Fitting a nanobody to a DUF1330 domain-containing protein

The site on this target, a DUF1330 domain-containing protein from Azospirillum sp. TSO22-1, posed a problem of mixed chemistry. It ran from a strand through a loop into a helix, with nonpolar side chains set among acids, a histidine and a lysine. A binder had to cover the nonpolar surface without stranding the charges beside it.

Target sequence: MSAYIIVEADVHDPVAFEEYKKLSSEAVKRHGATFLVRGGAMHVLEGDWQPKRIVVLEFPSAEAAHAFYHSPEYEKAREARRHAAKLNIILVEGM

Starting nanobody: QVQLVESGGGLVQPGRSLRLSCAASGYTVSSSISAWYRQAPGKQRELVASINRTGSTYYADSVKGRFTISRDNGKNTVYLQMNSLKPEDTAVYYCNVGSGRYWGQGTQVTVSS

Predicted structure:
């Protein structure tokens, strides 16, 4: 079943974050993933959660999502964003 | 076409203040992160301050408490108020808007006795 990686990002260095976006796009392609949401406009419908930026990635399986996150390609991307943003990342299994 | 007009730089003595302005046309500055970067001779460009869509701000440790970034949406302009200036603040200051996309040409700030 499909799996999803959901990212909440609070970006403070937009120029350094653009390097991360390039590297993460290459890692996403390499691991057969699809961007479903990539920093699109957000509208709070209920509650206190005020996210700054949301990314949703779709993977063919939870195993593929784990392989992506722990891959050398994504580690290189993670290093590029280390000082440019604060991220919270979860993997969510689909139906 | 996006144009950024930076102003407010100059030569000042230590301890004085300057206010940099970055007036944008062709792009709404409130729709993304705006930032000020600086580059001193022989050094890498560094982030000084940023302000996101919702008005939350970030400052480099070296300027925290002395510099304030702000935005006037009615004038489509981003500001950097620089107080208690030090010689180490000497650099060319660059406005960046559009989440890294658009750069100003830079304005020189020189802090010297």
């Amino acid at each position: 079943m499909s799996a999803y990686i959901i990212v909440e990002a609070d970006v403070h260095d937009p120029v350094a974050f653009e390097e991360y976006k390039k590297l993460s796009s290459e890692a996403v392609k390499r691991h057969g993933a699809t961007f479903l949401v990539r920093g699109g406009a957000m509208h709070v419908l209920e509650g206190d959660w005020q996210p700054k930026r949301i990314v949703v990635l779709e993977f063919p399986s939870a195993e593929a999502a784990h392989a992506f996150y722990h891959s050398p390609e994504y580690e290189k991307a993670r290093e590029a964003r280390r000082h440019a943003a604060k991220l919270n990342i979860i993997l969510v299994e689909g139906m | 076409q996006v144009q950024l007009v930076e102003s407010g730089g100059g030569l000042v003595q230590p301890g004085r203040s300057l206010r940099l302005s970055c007036a944008a046309s062709g792009y709404t500055v409130s729709s993304s992160i705006s930032a000020w970067y600086r580059q001193a001779p022989g050094k890498q460009r560094e982030l000084v301050a940023s302000i996101n869509r919702t008005g939350s701000t970030y400052y480099a440790d070296s300027v925290k408490g002395r510099f304030t970034i702000s935005r006037d949406n009615g004038k489509n302009t981003v500001y950097l108020q620089m107080n208690s200036l030090k010689p180490e603040d000497t650099a060319v200051y660059y406005c960046n808007v559009g989440s890294g996309r658009y750069w100003g040409q830079g304005t020189q700030v020189t802090v010297s006795s």

The structures and binding effects described here were all computed, and would need confirming by experiment. Residues are numbered sequentially along each chain, without an antibody numbering scheme.

The target presented D10 and V11 on the strand, H12 and D13 in the loop, P14, V15 and E18 on the helix, and K52 on another loop. The nanobody met it partly with its framework: Y37 packed against target D13 and V15 and hydrogen-bonded to D13 and the V15 backbone, L47 lay against H12 and D13, and W103 rested on V15. Every mutation below is in the binder.

1. The first variant combined S50V and S56T in CDR2. S50 had hydrogen-bonded to the backbone of target H12, while S56 had no lasting contact. With these mutations, predicted affinity fell sharply, and no reliable complex emerged. Valine cannot make the serine's hydrogen bond, a plausible cause, although the two changes were not separated.

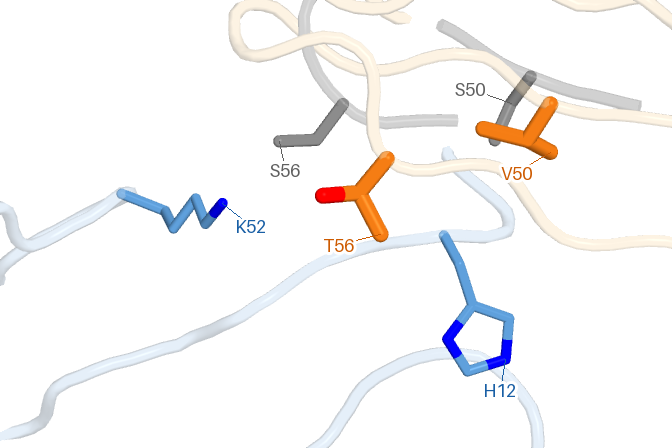
S50V and S56T near target H12 and K52, with old side chains in gray, new ones in orange and target residues in blue. Each close-up shows one of several predicted models, with close polar atoms joined by dashes; only those that persist from model to model count as bonds in the text.

2. N52Y and R53M replaced two CDR2 residues that only grazed target K52. The variant looked like a far worse binder in the prediction than the starting design, and could not be placed with confidence. Trading polar side chains for more hydrophobic ones may have suited this charged edge poorly, but either mutation could have been responsible.

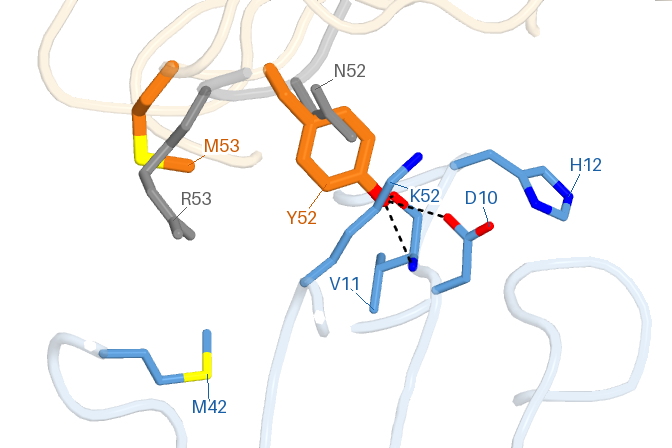
N52Y and R53M beside target D10, V11, H12, M42 and K52.

3. I33E changed a CDR1 isoleucine that packed against target V11 and P14. When it was introduced, the computed verdict was severe impairment, with no dependable binding mode. A carboxylate there would probably give up water while gaining no partner from valine or proline.

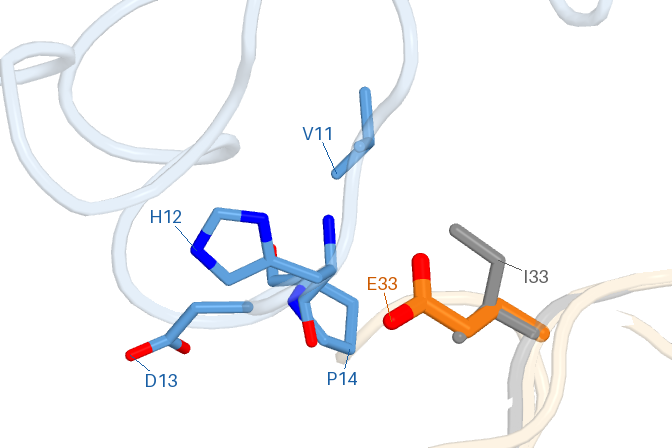
I33E laid onto the earlier design's pose, with target V11, H12, D13 and P14.

4. S50H, alone, replaced the serine bonded to the target H12 backbone. Our model estimated that it greatly diminished binding, and found no convincing arrangement. Histidine can form hydrogen bonds, but its ring probably could not fit where the small hydroxyl had. Valine, too, is bulkier than serine.

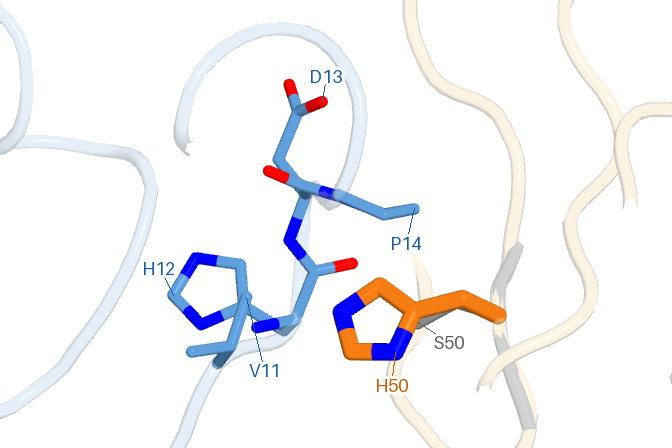
S50H laid onto the earlier design's pose, with target V11, H12, D13 and P14.

5. I33L altered the side chain resting on target V11 and P14, and S99G removed a CDR3 side chain that brushed P14 and E18. In this variant, predicted recognition was far poorer than in the best design so far, and the docking was uncertain. Leucine branches differently from isoleucine and glycine loosens a backbone, so either could have unsettled the fit.

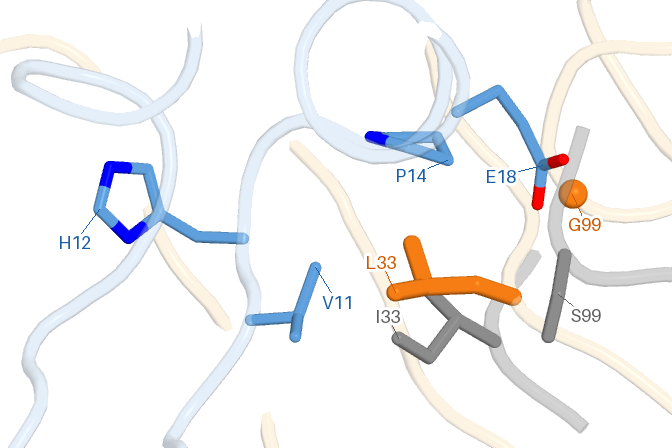
I33L and S99G near target V11, H12, P14 and E18.

6. A35L enlarged a CDR1 alanine lying against target P14, while Y58Q removed a CDR2 ring lying against H12. This variant was predicted to be a much weaker binder, without a trustworthy pose. Crowding at the proline and lost packing on the histidine were both reasonable explanations.

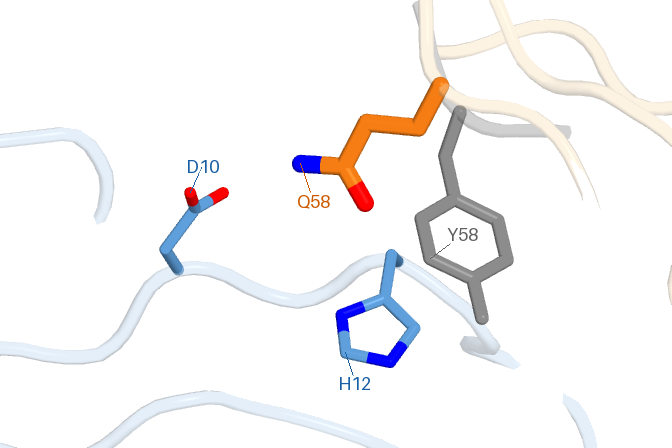
Y58Q, one of the two mutations, beside target D10 and H12.

7. S56G and S99G removed two serine side chains, the first without a steady partner and the second just reaching target P14 and E18. With both, predicted affinity stayed about where it was, and the starting design was kept. The glycines had much the same contacts, while binder I33 shifted from target V11 to H12. Neither serine seemed essential here, which cast suspicion on I33L in variant 5.

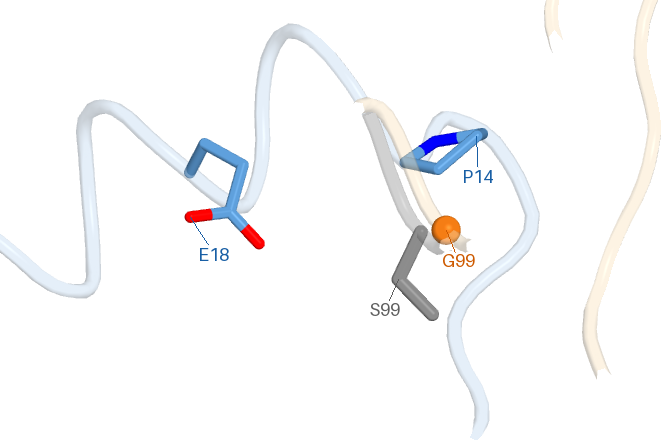
S99G, one of the two mutations, near target P14 and E18.

8. N96E changed a CDR3 asparagine that lightly touched target P14 and V15. The variant looked like a much worse binder in the calculation, which gave no settled complex. A longer, charged side chain was probably hard to accommodate beside these nonpolar residues.

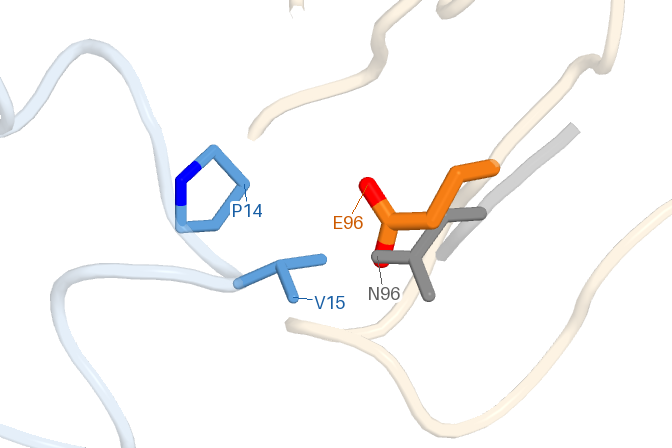
N96E next to target P14 and V15.

9. Y58W enlarged the ring on target H12, and S99A removed the hydroxyl near P14 and E18. When these were introduced, the predicted verdict was essentially no change, and neither was carried forward. Tryptophan still packed on H12, alanine remained peripheral, and binder I33 again moved from V11 to H12. Either aromatic ring apparently sufficed.

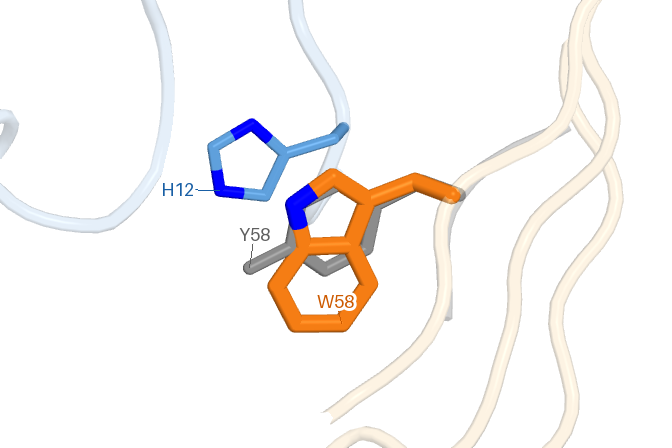
Y58W, one of the two mutations, against target H12.

10. I33T shortened the side chain packed on target V11 and P14, and S56R put a long cation where serine had made no steady contact. Our model estimated that the pair strongly diminished binding, leaving the orientation unresolved. Threonine offers less nonpolar surface, and arginine might have repelled target K52, but their effects could not be told apart.

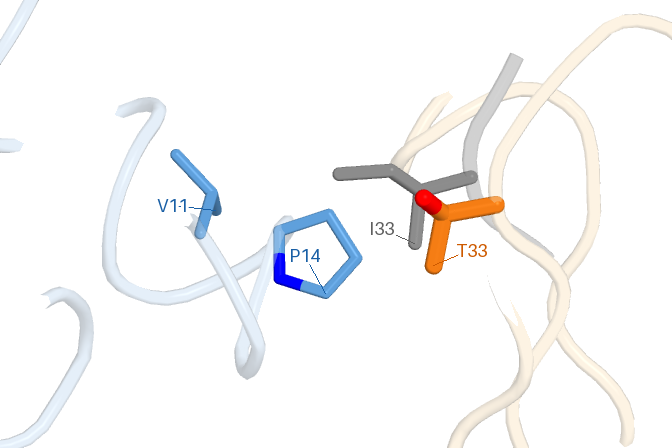
I33T, one of the two mutations, beside target V11 and P14.

11. S56F alone put an aromatic ring in place of that unengaged serine. In this variant, computed recognition was poorer than in the best design so far. The phenylalanine did pack against target K52, so the added contact did not explain the result. It may have hindered solvation of the lysine.

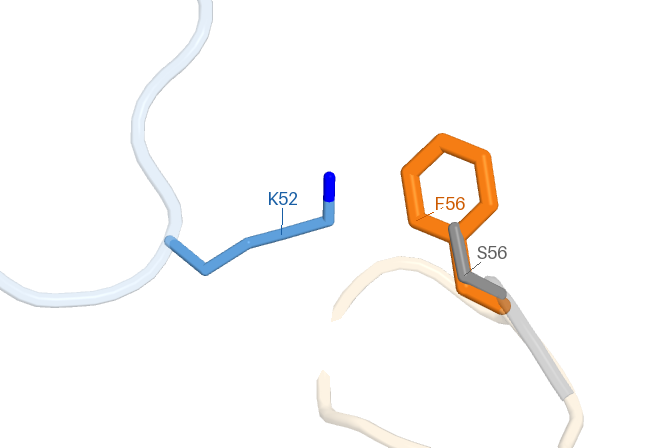
S56F beside target K52.

12. T54E changed a CDR2 threonine with no regular partner, and G100A added a methyl group to a CDR3 glycine that skimmed target P14 and V15. The variant was predicted to be a stronger binder and became the best design so far. A100 now packed on P14 and V15, and E54 just reached target K52. Closer nonpolar packing and charge attraction could both have helped, and neither was tested alone. Binder I33 also moved from V11 to H12, but had done so before without benefit.

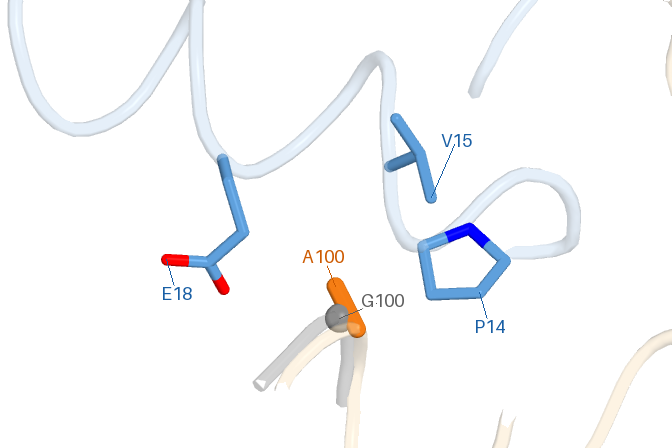
G100A, one of the two mutations, near target P14, V15 and E18.

13. N52D was made on top of T54E and G100A, at a binder asparagine that now grazed target D10 and K52. With it, predicted affinity rose, and the mutation was kept. D52 formed a salt bridge with target K52, and binder S56 gained a hydrogen bond to the same lysine. Aspartate added charge with almost no change in size, and these interactions apparently outweighed its closeness to the like-charged target D10.

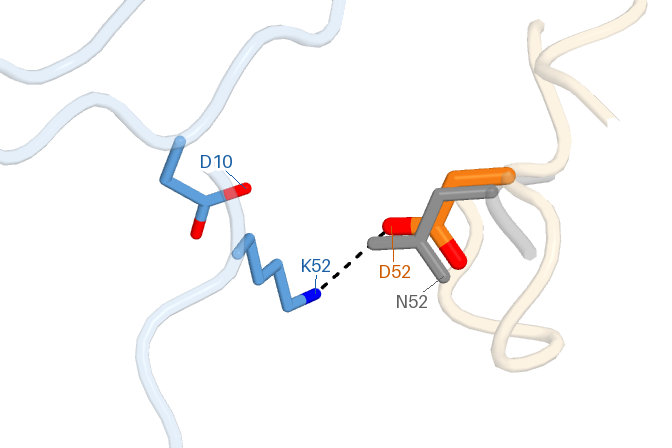
N52D with target D10 and K52.

14. I33L was now made alone, in a design where isoleucine packed on target H12 and P14. The variant looked like a worse binder in the model than the best design so far. Leucine kept both partners and added V11, so the contacts alone did not account for the loss. As variant 5 had suggested, the shape of isoleucine seemed to matter as well as its hydrophobicity.

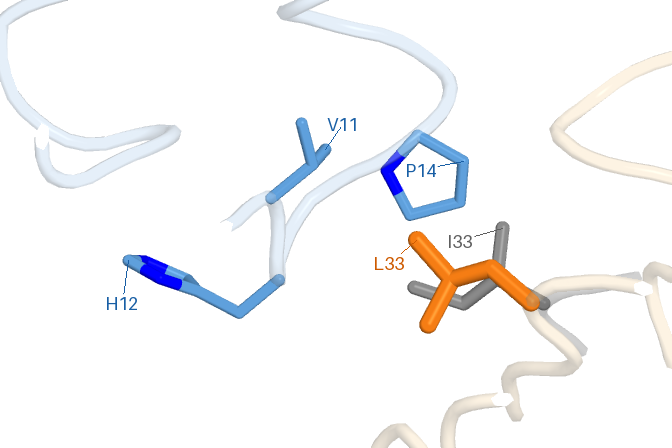
I33L against target V11, H12 and P14.

15. A35G removed the methyl group on target P14, and N96Q lengthened the amide that brushed P14 and V15. When both were introduced, the computed verdict was a large impairment. G35 made no lasting contact, Q96 grazed only P14, and binder Y37 lost its hydrogen bond to the V15 backbone. A gap at position 35 or extra length at 96, which glutamate had also brought, may have disturbed the seating of the helix.

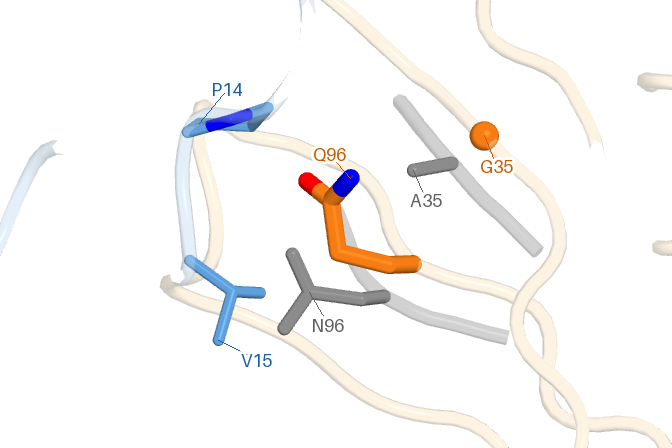
N96Q and A35G near target P14 and V15.

16. I33S replaced the isoleucine on target H12 and P14, and D52F replaced the aspartate paired with target K52 and close to D10. Our model estimated that they greatly diminished binding, and no credible pose remained. Serine could offer little packing and phenylalanine no salt bridge, so both probably contributed.

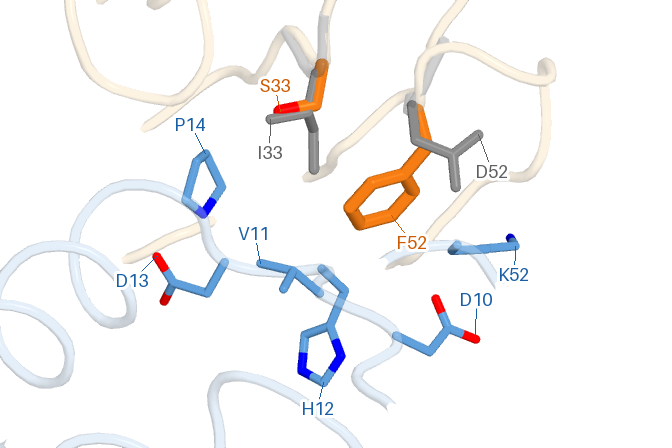
D52F and I33S laid onto the earlier design's pose, with target D10, V11, H12, D13, P14 and K52.

The best design overall was variant 13, carrying N52D, T54E and G100A. It was predicted to bind far better than the starting nanobody, although its modelled interface was only moderately confident.

Final nanobody: QVQLVESGGGLVQPGRSLRLSCAASGYTVSSSISAWYRQAPGKQRELVASIDREGSTYYADSVKGRFTISRDNGKNTVYLQMNSLKPEDTAVYYCNVGSARYWGQGTQVTVSS

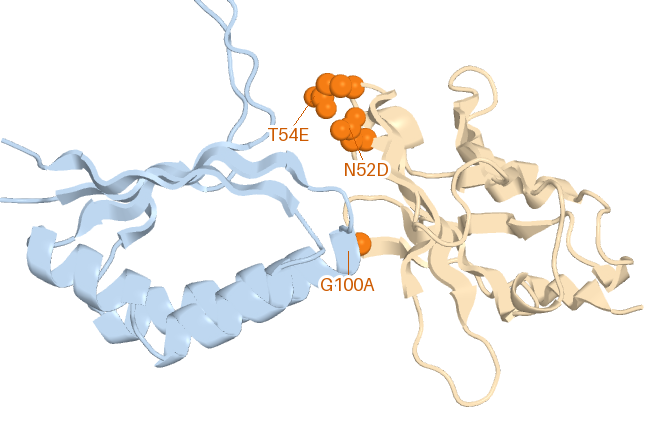
The final complex, with the target in pale blue, the binder in pale orange and the side chains that differ from the start as orange spheres.

The predictions favored close nonpolar packing around target P14 and V15. Binder I33 lay on H12 and P14, with isoleucine preferred even to leucine. A35 sat against P14, and A100 against P14, V15 and E18. Framework Y37, L47 and W103 completed this surface, though they were never varied. At target H12, the models favored a small serine at binder position 50 to bond with the backbone, and accepted tyrosine or tryptophan at 58.

Around target K52, they favored acidic and small polar partners: D52 for the salt bridge, S56 for a hydrogen bond, and possibly E54 nearby. The changes to avoid, on these predictions, were charge at binder position 33, bulk at 50, phenylalanine at 56 and glutamate at 96. Small polar residues at 33, aromatics at 52, resizing A35 and glutamine at 58 or 96 were also suspect, but were seen only alongside other mutations.